# Designing a minibinder against a DUF952 protein

The target is a DUF952 domain-containing protein from Alphaproteobacteria. Its binding site brings the N-terminal loop together with a short helix, the loop after that helix, and a neighbouring strand.

Target sequence: MIENTPEFVYRLASAEEWRQAQETGALPRRDIDVKDGYFHLSTREQALKTARLHFAGATDLVALEIPLAAIADKVKFELAPKRGEAFPHYHGDLLSSHVRKAIRLEPNGAAFSFGGDQ

The binder is a helical miniprotein of 91 residues, which starts as: SREREERDRRFSEEMEREAERLIREGRIRDPRDVERELLRLLRRMRRHFGRPPSEEEEDVRLVRRLVENYAAFPPEQVVRFLLRVLLAQLR

In silico complex, binder last:
Amino acid sequence: MIENTPEFVYRLASAEEWRQAQETGALPRRDIDVKDGYFHLSTREQALKTARLHFAGATDLVALEIPLAAIADKVKFELAPKRGEAFPHYHGDLLSSHVRKAIRLEPNGAAFSFGGDQ
Amino acid sequence: SREREERDRRFSEEMEREAERLIREGRIRDPRDVERELLRLLRRMRRHFGRPPSEEEEDVRLVRRLVENYAAFPPEQVVRFLLRVLLAQLR
Repeated sequence: MIENTPEFVYRLASAEEWRQAQETGALPRRDIDVKDGYFHLSTREQALKTARLHFAGATDLVALEIPLAAIADKVKFELAPKRGEAFPHYHGDLLSSHVRKAIRLEPNGAAFSFGGDQ
Repeated sequence: SREREERDRRFSEEMEREAERLIREGRIRDPRDVERELLRLLRRMRRHFGRPPSEEEEDVRLVRRLVENYAAFPPEQVVRFLLRVLLAQLR
């Protein structure tokens, strides 16, 4: 069980995908989002494992930080069977205006970490 | 407009204090309690923000959906969080 409602949720994207979303106003759906009917998002800790499992080797990965309160009316936390924990699923269009900031995920061997100021 | 912002701030603080009172009194034990109390507070929020009668059913559905969607979290945390969401959404 997640102990508290998280302040932020995250969408993993390439830097180019984020750049294009800023021009169009919207984040694209991936094949899995289309299949399931919602955007797959992550908590902060979930984002790092998702990056390691599904984006290994990426050098241009960002975590798009979204205040949960900004999209809360269309988020449902649902168990992901393969991961064994509840993940935030967003049932609306994900807009660039929802994103508070884009945080580079720094590769470190097979893992990632959130980038920060130097 | 500064006067309206101050009234809204004072109202929001009043609503938050009410939620804390409900928690302190043991009135928030499960998602059904969260729903019951948020629907009660919704009437006050709708009056304060001047929500038209035509939107009442939609506002009620929003509360019910939010409670369902956050049922996996501890109910005391949910009532605090969803109250803040509603205070922002109903402006």

All structures and binding effects described here come from computation rather than measurement.

In the starting model, binder helix 3 runs along target Ala72, Asp73, Val75, Lys76 and Phe77. The binder loop that follows meets the target's N-terminal loop, and binder helix 4 faces target Leu68, Ala69 and Ala72. Each variant makes one substitution in the baseline, meaning the best design so far, and is compared with it.

## Helices 3 and 4 around target Ala72

Changing binder Phe81 to Val, in helix 4, is predicted to be severely damaging. The phenylalanine ring rests against target Thr5, Leu68, Ala69 and Ala72, a largely nonpolar patch where the N-terminal loop meets the short helix. With valine, no reliable bound arrangement emerges. A short, branched side chain probably cannot span this patch, even though it is hydrophobic.

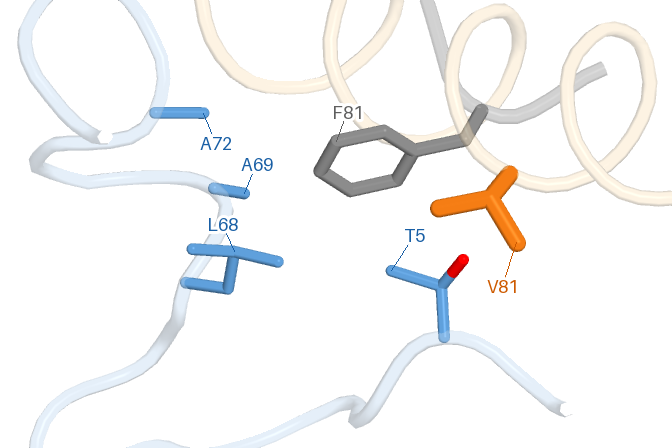
Binder Phe81 to Val beside target Thr5, Leu68, Ala69 and Ala72, with the old side chain gray, the new one orange and target residues blue. The close-ups each come from a single predicted structure, whose polar contacts are dashed; some don't hold up in repeat predictions, and the text doesn't count them.

In binder helix 3, Leu66 to Thr is predicted to be damaging. Leucine lies against target Asp73, whereas the smaller threonine only grazes that residue and target Ala72. Binder Asn69 also loses its hydrogen bond to the backbone of target Val75. New contacts, from binder Leu62 to target Asp73 and from binder Gln77 to target Asn4, apparently do not compensate.

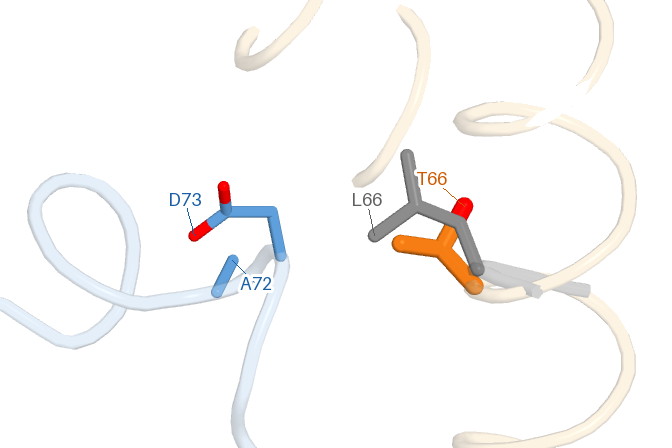
Binder Leu66 to Thr, with target Ala72 and Asp73.

Binder Phe81 to Met is predicted to be damaging. Methionine still reaches target Thr5 and Leu68 but gives up Ala69 and Ala72. Elsewhere, binder Gln77 gains contact with target Asn4 and hydrogen bonds to target Thr5, while binder Asn69 comes away from target Lys76. The flexible chain seems to replace the ring better than valine does, though only in part.

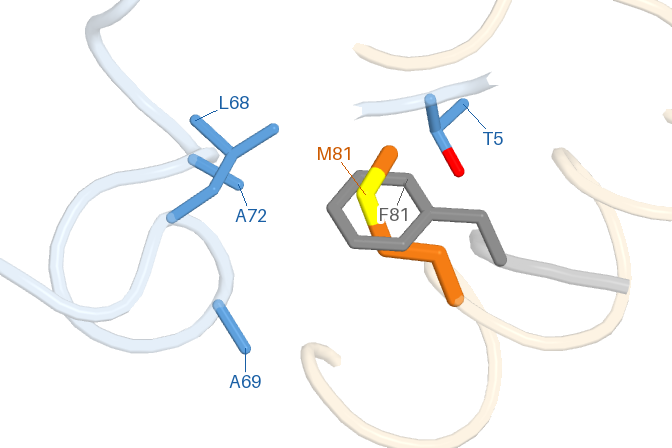
Binder Phe81 to Met, with target Thr5, Leu68, Ala69 and Ala72.

The substitution of binder Tyr70 to Ile, in helix 3, is predicted to be highly damaging. Tyrosine sits against target Ala72 and Phe77 and also hydrogen bonds to the backbone of that alanine. The isoleucine variant cannot be placed on the target with confidence. Isoleucine lacks both the ring and the hydroxyl, so this comparison cannot tell which loss matters more.

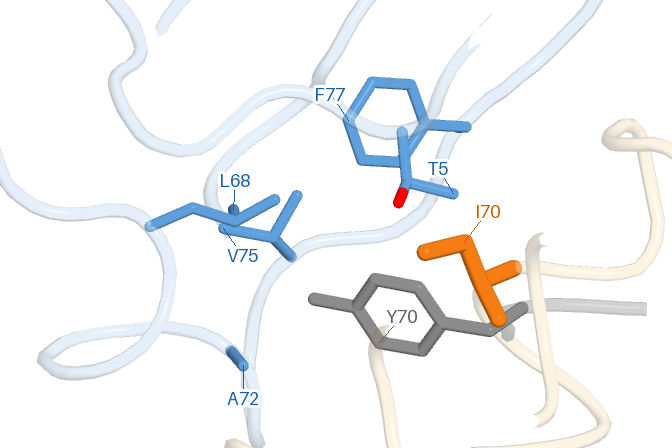
Binder Tyr70 to Ile, with target Thr5, Leu68, Ala72, Val75 and Phe77.

## The connecting loop, the scaffold and the end of helix 4

Binder Phe73 to Tyr, in the loop connecting helices 3 and 4, is predicted to be severely damaging. The phenylalanine nestles among target Ile2, Asn4, Thr5, Pro6 and Phe77, and with tyrosine the model finds no convincing complex. Since the only addition is a hydroxyl, the pocket may have no room at the ring's tip, or no partner for a buried polar group.

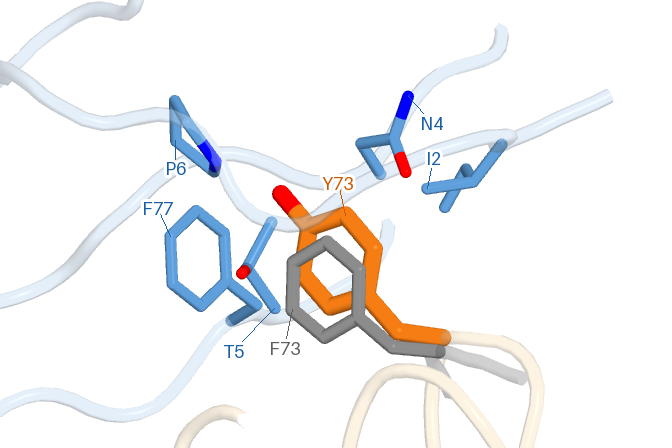
Binder Phe73 to Tyr, with target Ile2, Asn4, Thr5, Pro6 and Phe77.

In an earlier binder loop, Asp30 to Thr is predicted to be advantageous, and this variant becomes the baseline. Neither residue makes lasting contact with the target, so the interface does not explain the gain. Removing a negative charge might affect the loop's shape or the binder's overall electrostatics, but that is conjecture.

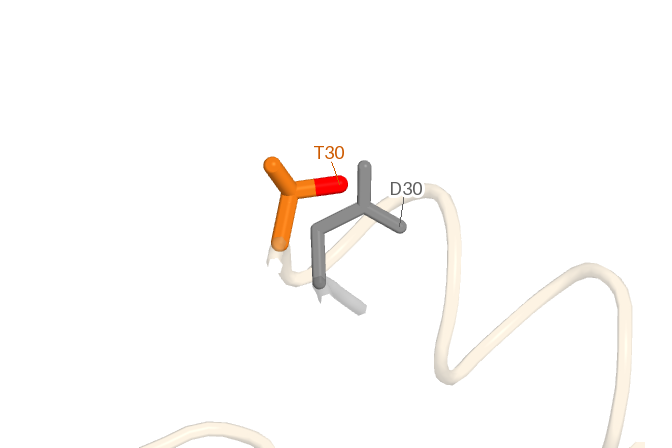
Binder Asp30 to Thr, with no target residue close enough to be drawn.

Near the end of binder helix 4, Gln89 to Arg is predicted to be advantageous. Glutamine simply leans on target Asp73, whereas arginine forms a salt bridge with it. Binder Gln77 also gains a hydrogen bond to target Asn4. Pairing a long, positively charged side chain with the target's carboxylate is the likely benefit. Arg89 joins Thr30 in the baseline.

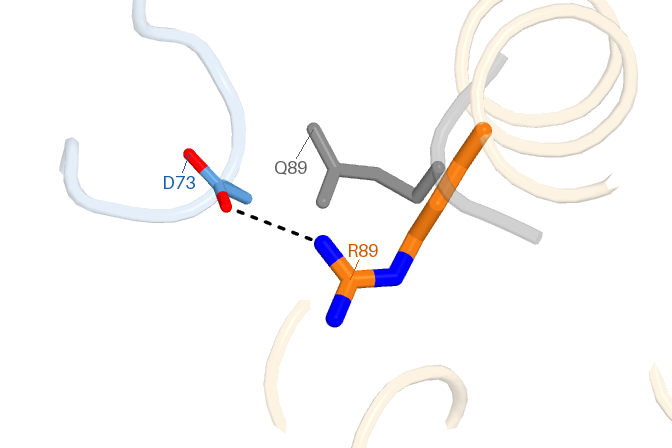
Binder Gln89 to Arg, with target Asp73.

Back in the connecting loop, binder Phe73 to Glu is predicted to be severely damaging. In this baseline the ring contacts target Asn4, Thr5, Pro6 and Phe77, while the glutamate variant has no dependable binding geometry. Burying a carboxylate means stripping away its water, a cost that the target's proline and phenylalanine are unlikely to repay.

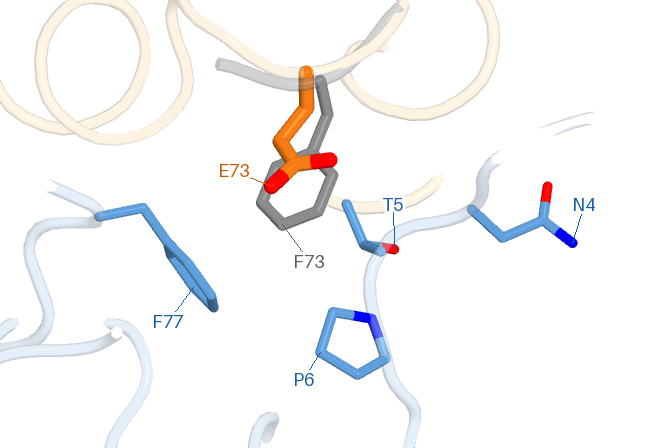
Binder Phe73 to Glu, laid onto the baseline's pose, with target Asn4, Thr5, Pro6 and Phe77.

## Along the target's backbone from Asp73 to Phe77

Changing binder Asn69 to His, in helix 3, is predicted to be highly damaging. Like asparagine, histidine hydrogen bonds to the backbone of target Val75, touches target Lys76 and makes a backbone-to-backbone hydrogen bond with target Phe77. The visible loss is a salt bridge between binder Glu68 and target Lys76, which hardly explains so large a drop. The bulkier ring may fit poorly in ways the contacts do not reveal.

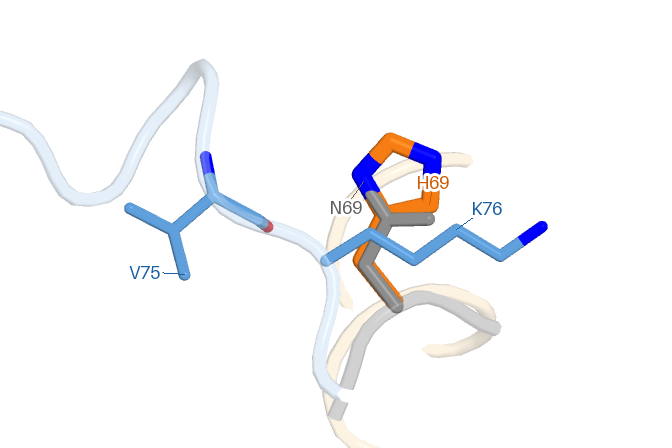
Binder Asn69 to His, with target Val75 and Lys76.

One helical turn earlier, binder Arg65 to Lys is predicted to be tolerated, with essentially no change. Both residues hydrogen bond to the backbone of target Asp73, which suggests that either long, positively charged donor can serve. With no gain, the baseline keeps arginine.

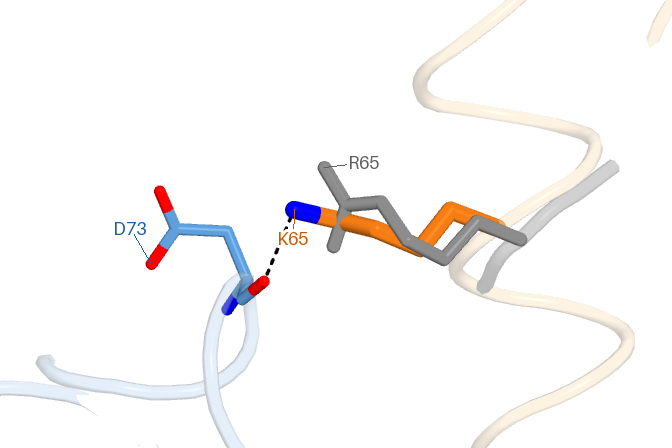
Binder Arg65 to Lys, with target Asp73.

Binder Ala72 to Gln, in the connecting loop, is predicted to be tolerated but neutral. Alanine only brushes target Phe77 and Ala86, whereas glutamine hydrogen bonds to the backbone of Phe77. Binder Val85 also gains contact with target Ala69. However, binder Glu68 loses its salt bridge to target Lys76, and binder Asn69 loses both its contact with that lysine and its backbone bond to target Phe77. Gains and losses appear to cancel, and alanine stays.

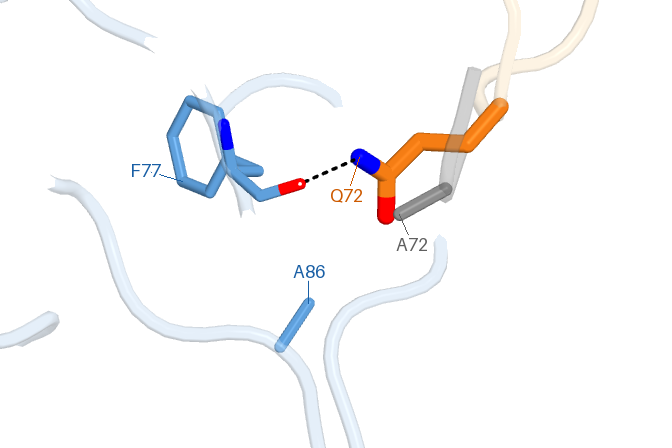
Binder Ala72 to Gln, with target Phe77 and Ala86.

## Helix 2 and the face toward the target's N-terminal loop

In binder helix 2, Val34 to Ala is predicted to be advantageous and is carried forward with Thr30 and Arg89. Neither side chain consistently touches the target, so the contacts leave this gain unexplained. The salt bridge from binder Glu68 to target Lys76 disappears here too. That the design improves without it argues against blaming its loss alone for the histidine result at binder position 69.

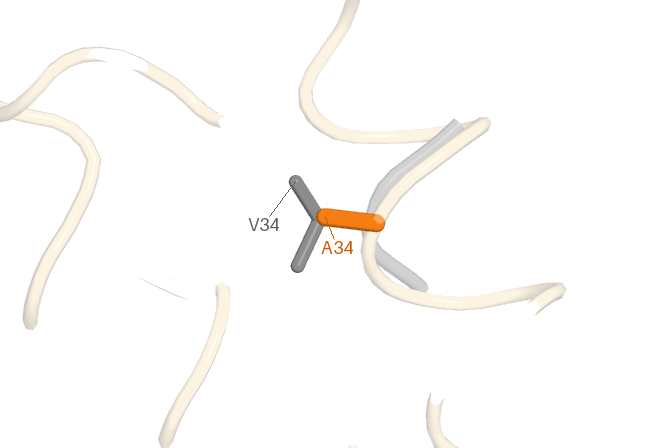
Binder Val34 to Ala, with no target residue near enough to be drawn.

Binder Phe73 to Asp is predicted to be severely damaging. The baseline's ring lies among target Ile2, Asn4, Thr5, Pro6 and Phe77, and with aspartate no trustworthy complex is found. Being both short and charged, aspartate would probably leave much of the pocket empty while placing a carboxylate near nonpolar groups.

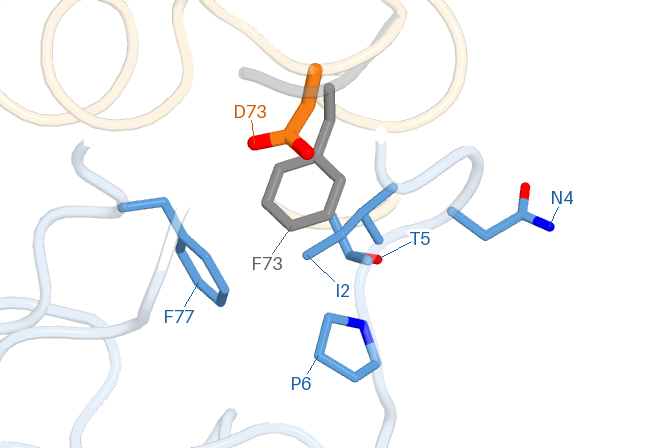
Binder Phe73 to Asp, laid onto the baseline's pose, with target Ile2, Asn4, Thr5, Pro6 and Phe77.

The substitution of binder Phe81 to Leu is predicted to be damaging. Leucine keeps the contacts with target Thr5, Leu68 and Ala69, but neither it nor binder Val85 now rests on target Ala72. Together with the valine and methionine variants, this suggests that reach and shape matter: longer aliphatic chains cover part of the patch, and the broad ring covers it best.

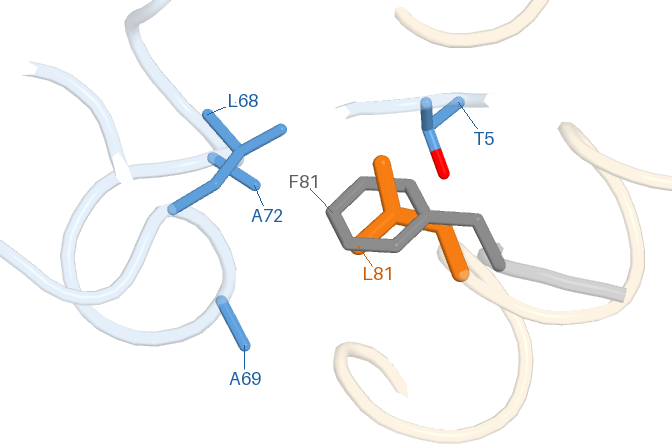
Binder Phe81 to Leu, with target Thr5, Leu68, Ala69 and Ala72.

Early in binder helix 4, Gln77 to Leu is predicted to be damaging. Glutamine both touches target Asn4 and hydrogen bonds to it. Leucine preserves the touch, but its side chain cannot form the bond. This part of the site therefore seems to favor a polar partner over a hydrophobic one of similar size.

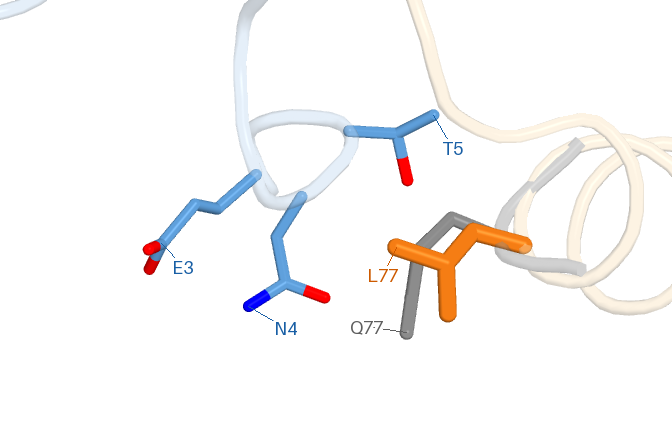
Binder Gln77 to Leu, with target Glu3, Asn4 and Thr5.

Binder Phe73 to Glu, now made in the baseline that carries Ala34, is again predicted to be severely damaging. Without the ring that sits against target Ile2, Asn4, Thr5, Pro6 and Phe77, the binder's placement becomes uncertain. The improvement in helix 2 evidently does not rescue a charged residue in this pocket.

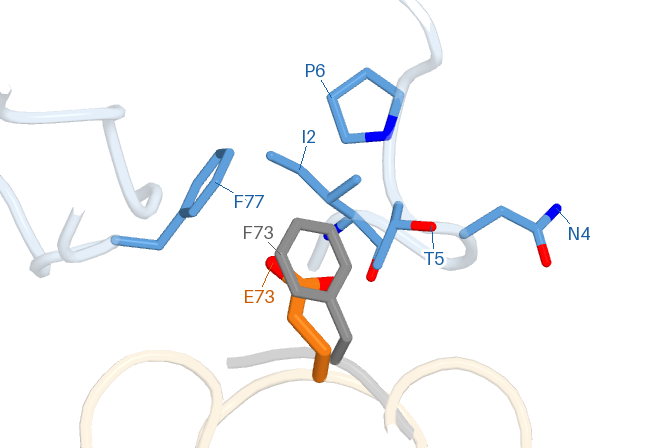
Binder Phe73 to Glu, overlaid on the current baseline's pose, with target Ile2, Asn4, Thr5, Pro6 and Phe77.

## The margins near target Ala86 and Asp73

Changing binder Ala72 to Glu is predicted to be damaging. In this baseline alanine makes glancing contact with target Met1, Ile2, Phe77 and Ala86. Glutamate settles against target Ala86, without the backbone hydrogen bond that glutamine makes. Because the similarly sized glutamine is tolerated, albeit in an earlier baseline, the likelier problem is the negative charge or the missing amide donor rather than bulk.

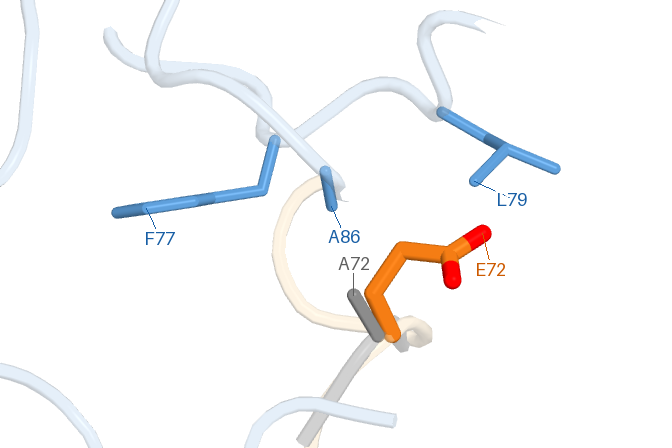
Binder Ala72 to Glu, with target Phe77, Leu79 and Ala86.

Made in the baseline with Ala34, binder Arg65 to Lys is once more predicted to be tolerated, with no appreciable change. Lysine retains the hydrogen bond to the backbone of target Asp73, supporting the view that the two basic residues are interchangeable here. Arginine remains in place.

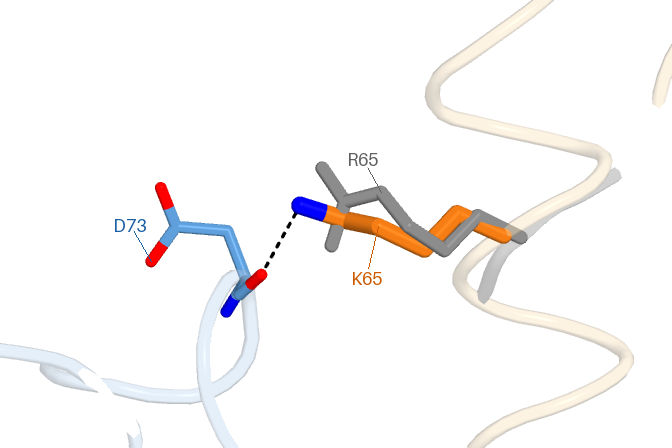
Binder Arg65 to Lys in the current baseline, with target Asp73.

## The interface as a whole

The best design combines Asp30 to Thr, Val34 to Ala and Gln89 to Arg. It is predicted to be far better than the starting design, and its interface is modelled with confidence.

Final sequence: SREREERDRRFSEEMEREAERLIREGRIRTPRDAERELLRLLRRMRRHFGRPPSEEEEDVRLVRRLVENYAAFPPEQVVRFLLRVLLARLR

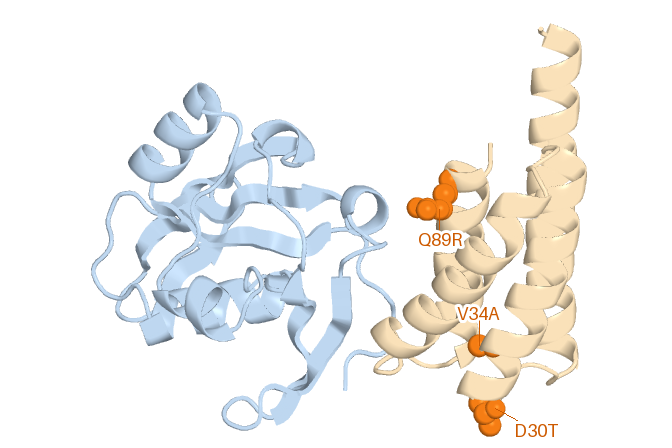
The whole final complex, with the target pale blue, the binder pale orange and the side chains that differ from the start shown as orange spheres.

The predictions favor an interface built on aromatic residues. Binder Phe73 fills the pocket between the target's N-terminal loop and Phe77, binder Phe81 spans target Thr5, Leu68, Ala69 and Ala72, and binder Tyr70 combines ring contact with a hydrogen bond to the backbone of target Ala72. Binder Pro74 and Val85 add contacts, but neither position is varied.

Around this core, the predictions favor a binder with the compact amide of Asn69 against the target strand, Gln77 bonding to target Asn4, and both nonpolar Leu66 and positively charged Arg89 at target Asp73. Binder position 65 accepts arginine or lysine, and position 72 accepts alanine or glutamine. Away from the interface, Thr30 and Ala34 are favored for reasons that remain unclear.

The binder changes most strongly disfavored in the predictions are a hydroxyl or negative charge at position 73, a short branched residue in place of the ring at 70 or 81, and histidine at 69. Also to be avoided, though predicted to cost less, are methionine or leucine at 81, threonine at 66, leucine at 77 and glutamate at 72.